Editing a minibinder against a DUF3224 protein

The target is a bacterial DUF3224 domain-containing protein.

Target sequence: MTTSDLPDGYRRATGSFEVTMNPHPPYDTTDGISLGRVTINKRFQGDLEATSVVEMLGAMTSVKGSAGYVAIERIVGTLESRSGSFVLQHSGTMTRGEAQLTVSVVPDTGTGELKGIAGKMTIDISNGKHTFTLDYILSGDP

Starting binder sequence: EDLEEEVEELMEALGDPAAVRQILFALFETGVAALAFAGDDDDDDEAYEEFLREAKRQMRQVLRQQQ

The two are predicted to dock like this:
Amino acid sequence: MTTSDLPDGYRRATGSFEVTMNPHPPYDTTDGISLGRVTINKRFQGDLEATSVVEMLGAMTSVKGSAGYVAIERIVGTLESRSGSFVLQHSGTMTRGEAQLTVSVVPDTGTGELKGIAGKMTIDISNGKHTFTLDYILSGDP
Amino acid sequence: EDLEEEVEELMEALGDPAAVRQILFALFETGVAALAFAGDDDDDDEAYEEFLREAKRQMRQVLRQQQ
């Protein structure tokens, strides 16, 4: 009922997720700037019932709240009753606590009933929970 | 004993500053760290407590993996 703000053909899925993190030793710590990798496992609930694995590469600085990362995440499960998988790419920066984050579907990574999926995800905290909003379209949807 | 002391104890038990920093950094990917530093003073205590609870949860998980 709230799709009037979306481009034509787009749908909005929402829900929550939980994470488990598997950090790896940093591979470069030159000048106090740490470059490292974290593997993250997620479980999604809501309009997306799925799991994912994230491989995150980041640069962590000595300035509180300043960092950046990129990531590739494969989601496997069910999106609003359609089963399949798709890949997200992340690009994020934080500048002394102020974050900018883009999370987008990698083209042509949809499988099964999610073939042709495109869209963007936003991630937030709501009422103490990790939440997501995925605005998406399936190729060929009217 | 409060959440900050519990987190400090877990950081010491982990014994690897790089692992601790990677866990805290990865919370940024989940949106938690942005709330902890975003600067709404009236809501800082709740967001900070949620950040600490999540940090504690993740540090305990990593510590178990080291055993």

All structures and binding outcomes here come from computation, and none has been measured.

Problem: The starting binder, our first reference, takes glutamate in place of Ala19, valine in place of Ile23, alanine in place of Glu29 and proline in place of Ala34. Ala19 grazes the target's Pro23, Ile23 rests on it, and Ala34 brushes the target's Met94 and Ala99. Glu29 lies among the target's Ile40, Met56 and Tyr69, with a salt bridge to Lys42, a hydrogen bond to His90 and the like charge of Glu73 nearby. Would these edits compromise the binder's hold?

Solution: Unlikely; the predicted hold tightens, and this becomes the reference. Glu19 and Val23 meet the target's Pro23, Pro34 grazes its Met94, and Ala29 keeps Met56 and Tyr69. Burying a charge near another acid may have cost more than the salt bridge repaid, though no single edit can take the credit.

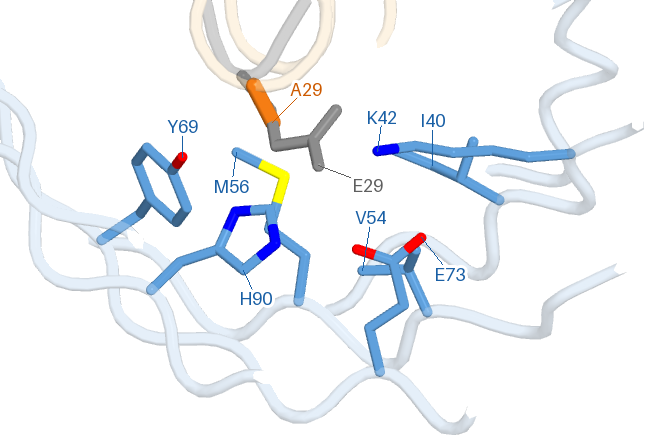
Alanine in place of Glu29 near the target's Lys42, Tyr69, Glu73 and His90, with the old side chain gray, the new one orange and target residues blue. The close-ups each come from a single predicted structure, whose polar contacts are dashed; the text counts only contacts that most of the models share.

Problem: The next step puts glutamine in place of Glu1, isoleucine in place of Leu14 and leucine in place of Phe25. The first two have no lasting target contact, while Phe25, in helix 2, covers the target's Met56, Gly58, Met60, Ala67, Gly68 and Tyr69. Keep or toss, binding-wise?

Solution: Keep; predicted binding improves greatly, giving a new reference. Leu25 retains the target's Met56, Gly58 and Met60, and the binder's Phe28 reaches the target's Leu101. Gln1 and Ile14 stay off the interface, so a smaller side chain letting helix 2 settle is a plausible, though unisolated, cause.

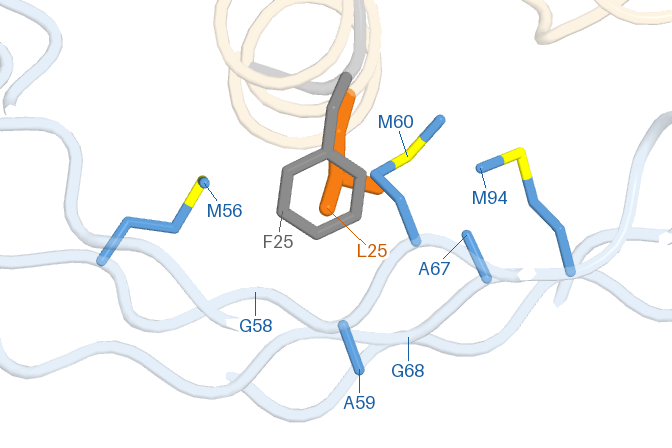
Leucine in place of Phe25 beside the target's Met56, Gly58 and Met60.

Problem: Arg21, in helix 2, leans against the target's Met60. With glycine in place of Arg21, does the binder become less sticky?

Solution: No, it is predicted to become stickier, and the reference takes the edit. Gly21 only skims the target's Met60, but the binder's Gln22 trades a hydrogen bond to the target's Gly36 backbone for one to Gly58. Binder Leu25 reaches target Tyr69, and binder Phe37 forms a backbone bond with target Gly65. Removing the long side chain probably lets its neighbors seat better.

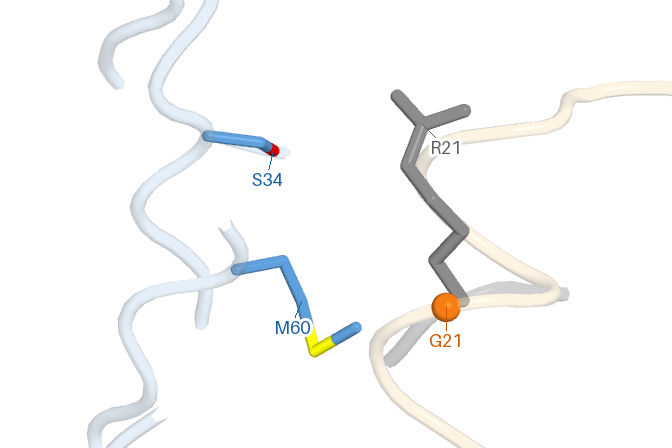
Glycine in place of Arg21 near the target's Ser34 and Met60.

Problem: This step tries alanine in place of Met11, which has no stable target contact, and alanine in place of Gly39, a loop residue brushing the target's Lys64. Does the pair raise, lower or preserve binding?

Solution: It roughly preserves predicted binding, and the reference stands. Neither alanine engages the target, and the small shifts elsewhere seem to matter little.

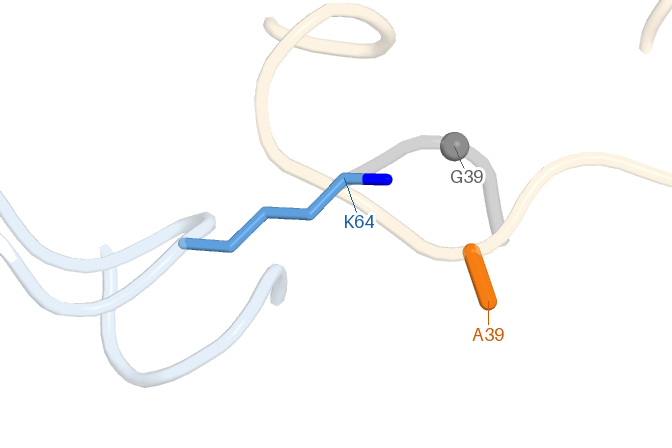
Alanine in place of Gly39 near the target's Lys64.

Problem: Alanine in place of Gly39 now comes with serine in place of Leu35. Gly39 skims the target's Lys64, and Leu35, in helix 3, has no regular partner on the target. What is the consequence for binding?

Solution: Predicted binding is enhanced, and both edits join the reference. Ser35 forms a backbone-to-backbone hydrogen bond with the target's Gly97, and the backbone of Ala39 bonds to the target's Lys64. Ala39 brought no gain in the previous step, so the serine, alone or with it, probably helps this stretch fit the target's loops.

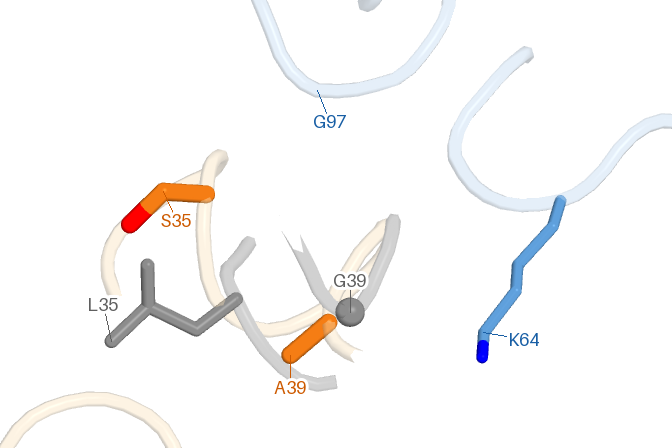
Alanine in place of Gly39 and serine in place of Leu35, with the target's Lys64 and Gly97.

Problem: Pro34 sits against the target's Met94 and Ala99. Gln58, in helix 4, hydrogen-bonds to the backbone of the target's Val19 and touches Met21. Would lysine in place of Pro34 and leucine in place of Gln58 compromise the hold?

Solution: Yes, the predicted hold weakens sharply, so the reference stays. Lys34 hardly reaches the target's Met94 and Ala99, and binder Phe37 loses its bond to target Gly65. Leu58 contacts the target's Val19 and Met21, but its side chain cannot hydrogen-bond. Losing the rigid ring, the amide or both could be responsible.

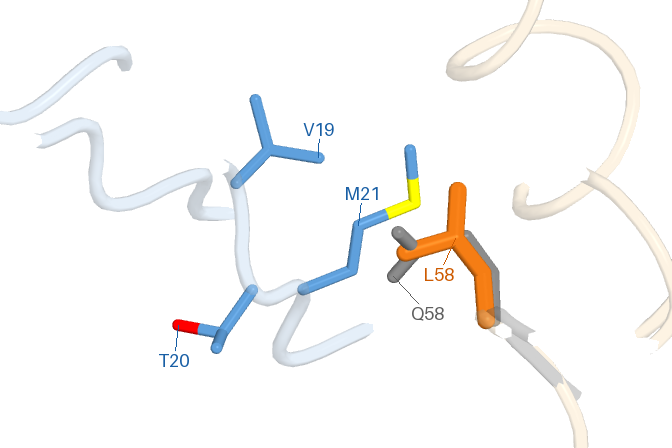
Leucine in place of Gln58 beside the target's Val19, Thr20 and Met21.

Problem: Here we have tyrosine in place of Glu19, methionine in place of Gln22, methionine in place of Phe37 and glycine in place of Glu50. On the target, Glu19 touches Pro23, Gln22 bonds to the Ser34 and Gly58 backbones, and Phe37 meets Met94 and bonds to Gly65. Glu50 lies along the target's Ile125 to Asn127 and bonds to the Asn127 and Gly128 backbones. Keep or toss?

Solution: Toss; predicted binding worsens. Tyr19 spreads over the target's Pro23 to Pro26, and Met22 covers its Ser34, Gly36, Gly58 and Met60, but Met37 and Gly50 lose touch. The added nonpolar contact apparently fails to replace the lost hydrogen bonds and aromatic ring.

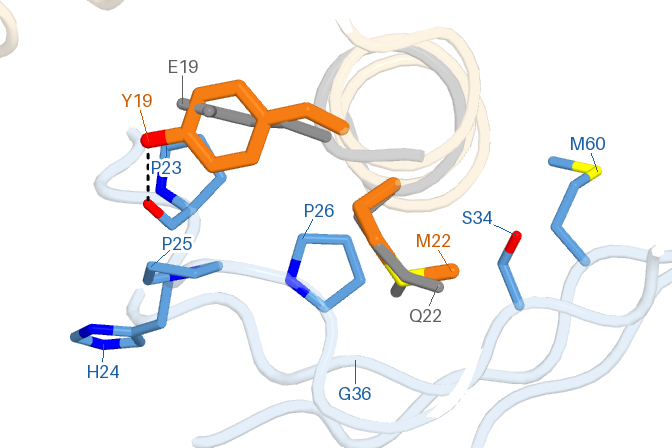
Methionine in place of Gln22 and tyrosine in place of Glu19, near the target's Pro23, Pro26, Ser34 and Met60.

Problem: Consider asparagine in place of Gln22, aspartate in place of Glu50, arginine in place of Glu54 and methionine in place of Gln61. On the target, Gln22 bonds to Ser34 and Gly58, Glu50 bonds to Asn127 and Gly128, Glu54 touches Ile125 and bonds to His130, and Gln61 rests on Thr20. Does the binder become less sticky?

Solution: Yes, far less sticky by prediction, and the reference is unchanged. The model cannot place this binder reliably, so there are no new contacts to read. Shorter side chains at 22 and 50 may fall short of their partners, and reversing the charge at 54 may add to the damage.

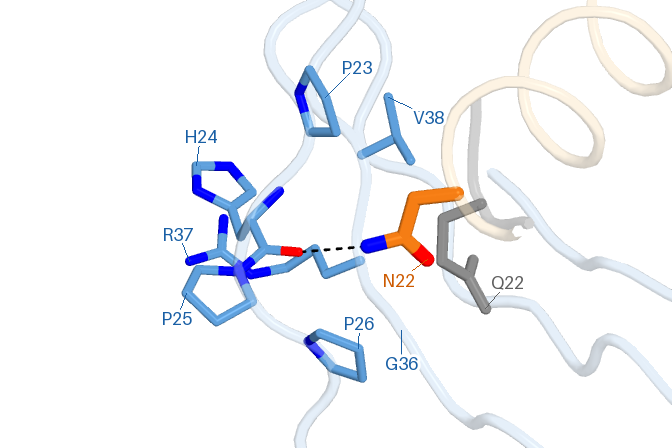
Asparagine in place of Gln22, with the target's Pro23 to Pro26 and Gly36 to Val38.

Problem: Met11, in helix 1, makes no lasting contact with the target. Does alanine in place of Met11, by itself, raise, lower or preserve binding?

Solution: Predicted binding is essentially preserved, and the reference stays. Ala11 is also off the interface, consistent with its earlier showing alongside Ala39.

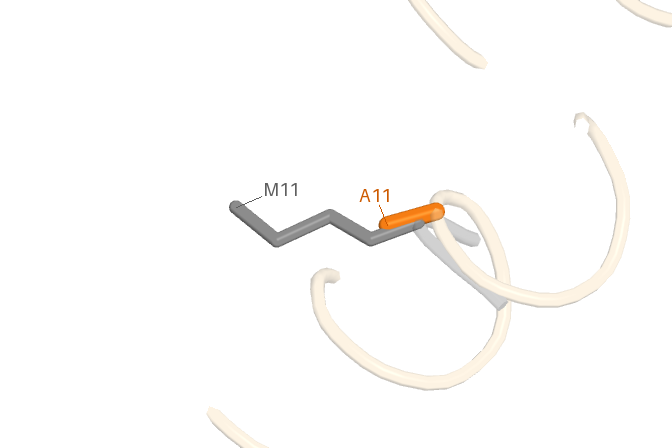
Alanine in place of Met11, with no target residue near enough to draw.

Problem: This step puts arginine in place of Ala13, serine in place of Ala33 and glutamate in place of Asp43. Ala13 is in helix 1, the others are in loops, and none holds on to the target. What follows for binding?

Solution: Predicted binding is about the same, and the edits are left behind. The new residues find no target partners, which likely explains why their polarity matters little.

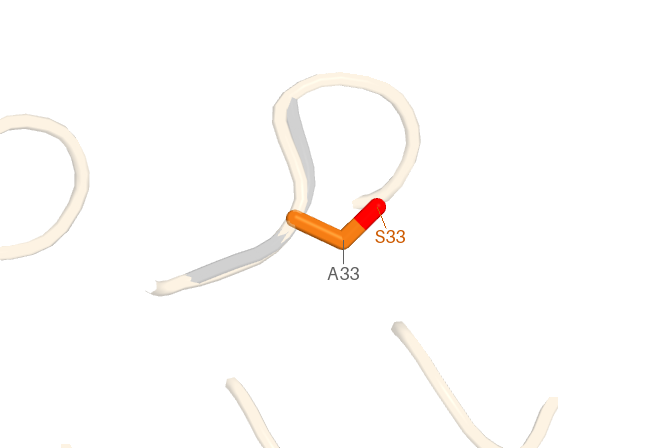
Serine in place of Ala33, with no target residue near enough to draw.

Problem: Asp43 sits in a loop, clear of the target. Would glutamate in place of Asp43 alone compromise the hold?

Solution: Unlikely; the predicted hold stays about the same, and the reference remains. Glu43 keeps the charge, and its extra length reaches nothing on the target.

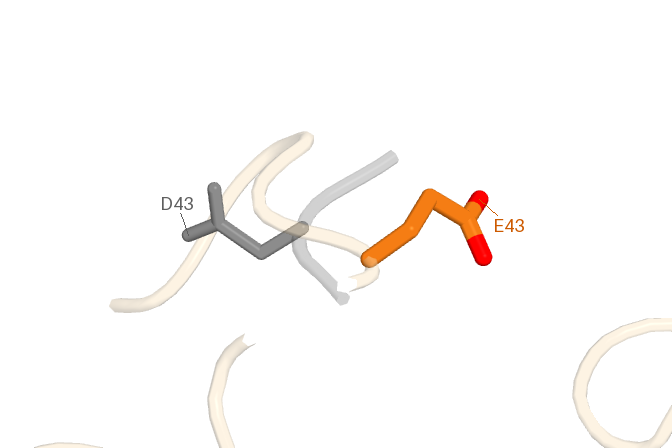
Glutamate in place of Asp43, with no target residue near enough to draw.

Problem: Glu46 lies in helix 4 without a stable target contact. Proline in place of Glu46: keep or toss?

Solution: Either; predicted binding is largely unaffected, so the reference keeps Glu46. Pro46 also stays off the target. Proline often disrupts helices, but this one probably sits early enough in its helix to be tolerated.

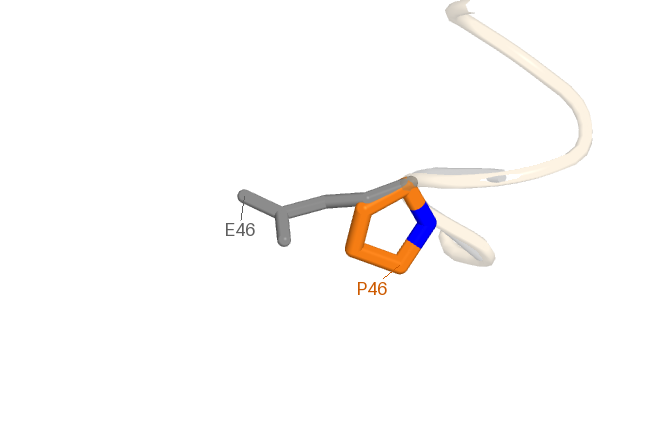
Proline in place of Glu46, with no target residue near enough to draw.

Problem: Helix 2 takes tyrosine in place of Gln22, histidine in place of Phe28 and asparagine in place of Thr30. On the target, Gln22 bonds to Ser34 and Gly58, and Phe28 nestles among Tyr69, Gly92, Thr93, Met94 and Ala99. Thr30 touches the target's Val19 and Ile40 and bonds through its backbone to His130. Does the binder become less sticky?

Solution: Yes, it is predicted to be much less sticky, and the edits are dropped. No dependable bound arrangement emerges. Tyrosine may be unable to reproduce glutamine's bonds, while histidine and asparagine bring polar groups to largely nonpolar spots, but the effects cannot be separated.

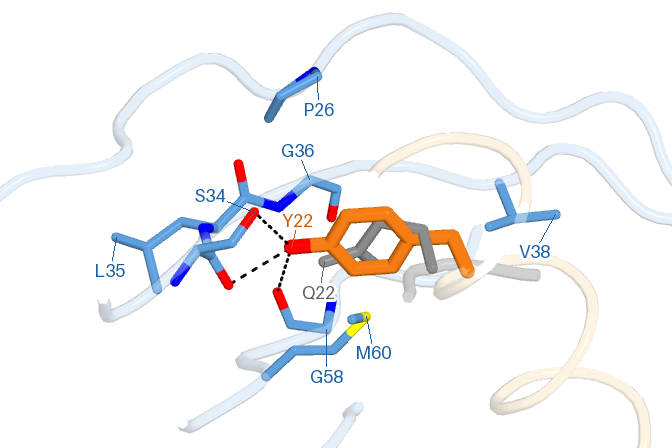
Tyrosine in place of Gln22 near the target's Ser34, Gly36, Gly58 and Met60.

Problem: Now try leucine in place of Ala26, methionine in place of Ala38, glutamate in place of Asp41 and tyrosine in place of Arg57. On the target, Ala26 fits against Met21 and Met56, Ala38 brushes Lys64, Gly65, Arg96 and Gly97, and Arg57 grazes Gly128. Asp41 has no partner. Is binding raised, lowered or preserved?

Solution: Predicted binding is lowered greatly, and the reference stands. Leu26 meets the target's Met21 and Ile40, Met38 presses on its Lys64, Arg96 and Gly97, and Glu41 and Tyr57 make no lasting contact. The binder's Gln22 loses its bonds to the target's Ser34 and Gly58 and turns to His24, suggesting that added bulk, perhaps at 26, displaces helix 2.

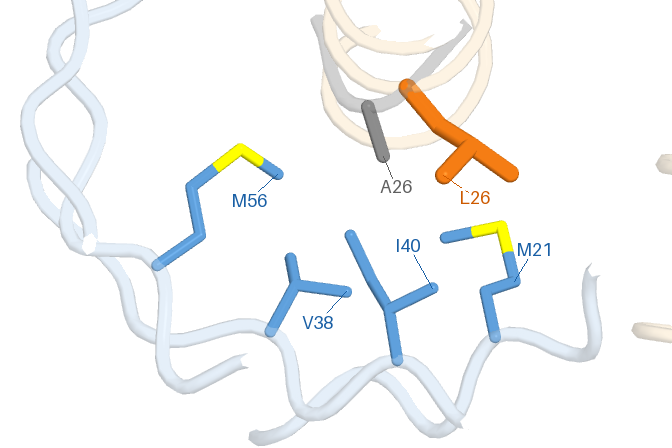
Leucine in place of Ala26 among the target's Met21, Val38, Ile40 and Met56.

Problem: This step combines asparagine in place of Gln22, histidine in place of Thr30 and asparagine in place of Arg57. On the target, Gln22 bonds to Ser34 and Gly58, Thr30 meets Val19, Ile40 and His130, and Arg57 skims Gly128. What does this mean for binding?

Solution: Predicted binding is greatly reduced, with no trustworthy placement on the target, so the edits are discarded. Asn22 may again be too short, and histidine, like asparagine before it, lacks the compact, methyl-bearing shape of Thr30. Neither explanation is tested alone.

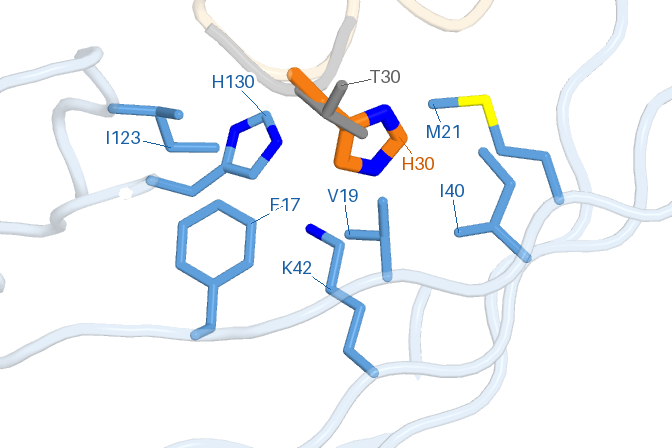
Histidine in place of Thr30 near the target's Val19, Ile40 and His130.

Problem: Pro34, in helix 3, rests against the target's Met94 and Ala99. Would methionine in place of Pro34 compromise the hold?

Solution: Yes, the predicted hold weakens, and the proline stays. Met34 touches the same target residues, but binder Phe37 and Ala39 lose their backbone bonds to target Gly65 and Lys64. The Gly65 bond also vanished in the Lys34 variant, suggesting that proline's rigidity positions the stretch that follows.

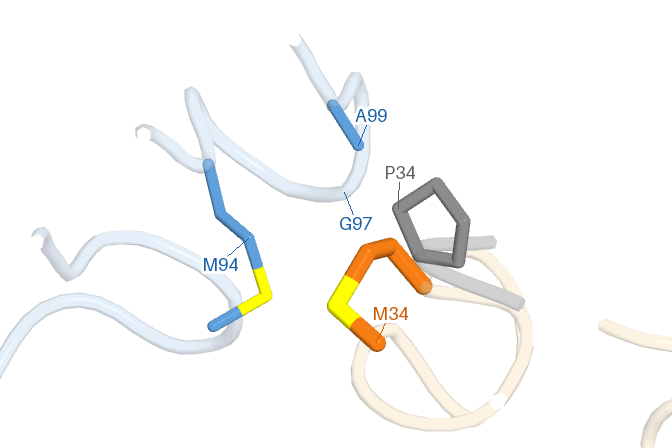
Methionine in place of Pro34 near the target's Met94, Gly97 and Ala99.

The best design overall is the reference from the fifth step, predicted to bind far better than the starting binder, with a confidently modelled interface. It carries Gln1, Ile14, Glu19, Gly21, Val23, Leu25, Ala29, Pro34, Ser35 and Ala39.

Final binder sequence: QDLEEEVEELMEAIGDPAEVGQVLLALFATGVAPSAFAADDDDDDEAYEEFLREAKRQMRQVLRQQQ

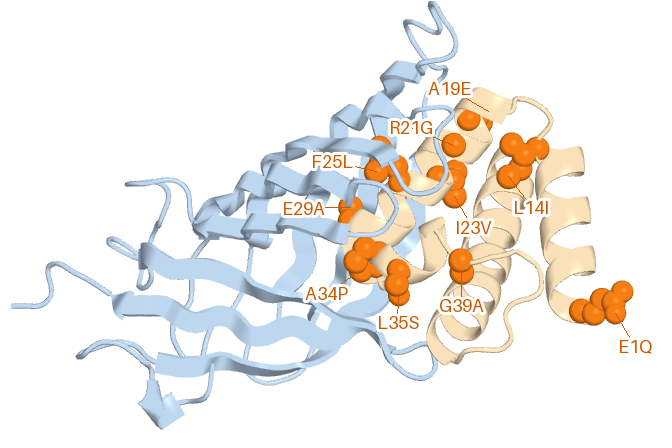
The final complex, with the target pale blue, the binder pale orange and side chains that differ from the start shown as orange spheres.

The predictions favor a helix 2 that lies close against the target's nonpolar strands. That means glycine at binder position 21, alanine at 26 and 29, leucine at 25 against the target's Met56 and Tyr69, an aromatic ring at 28 by its Met94, and compact threonine at 30 by its Val19 and Ile40. Beyond that, they favor rigid Pro34 with small Ser35 and Ala39, allowing backbone bonds to the target's Lys64, Gly65 and Gly97.

Around this core, the predictions favor polar side chains long enough to hydrogen-bond: binder Gln22 to the target's Ser34 and Gly58, Glu50 to its Asn127 and Gly128, Glu54 to its His130, and Gln58 to its Val19. They argue against replacing these anchors, adding bulk beneath helix 2, burying an acid at 29 or giving up Pro34, though only positions 21 and 34 showed an effect when edited alone. The edits tried at binder positions 11, 13, 33, 43 and 46 make little predicted difference.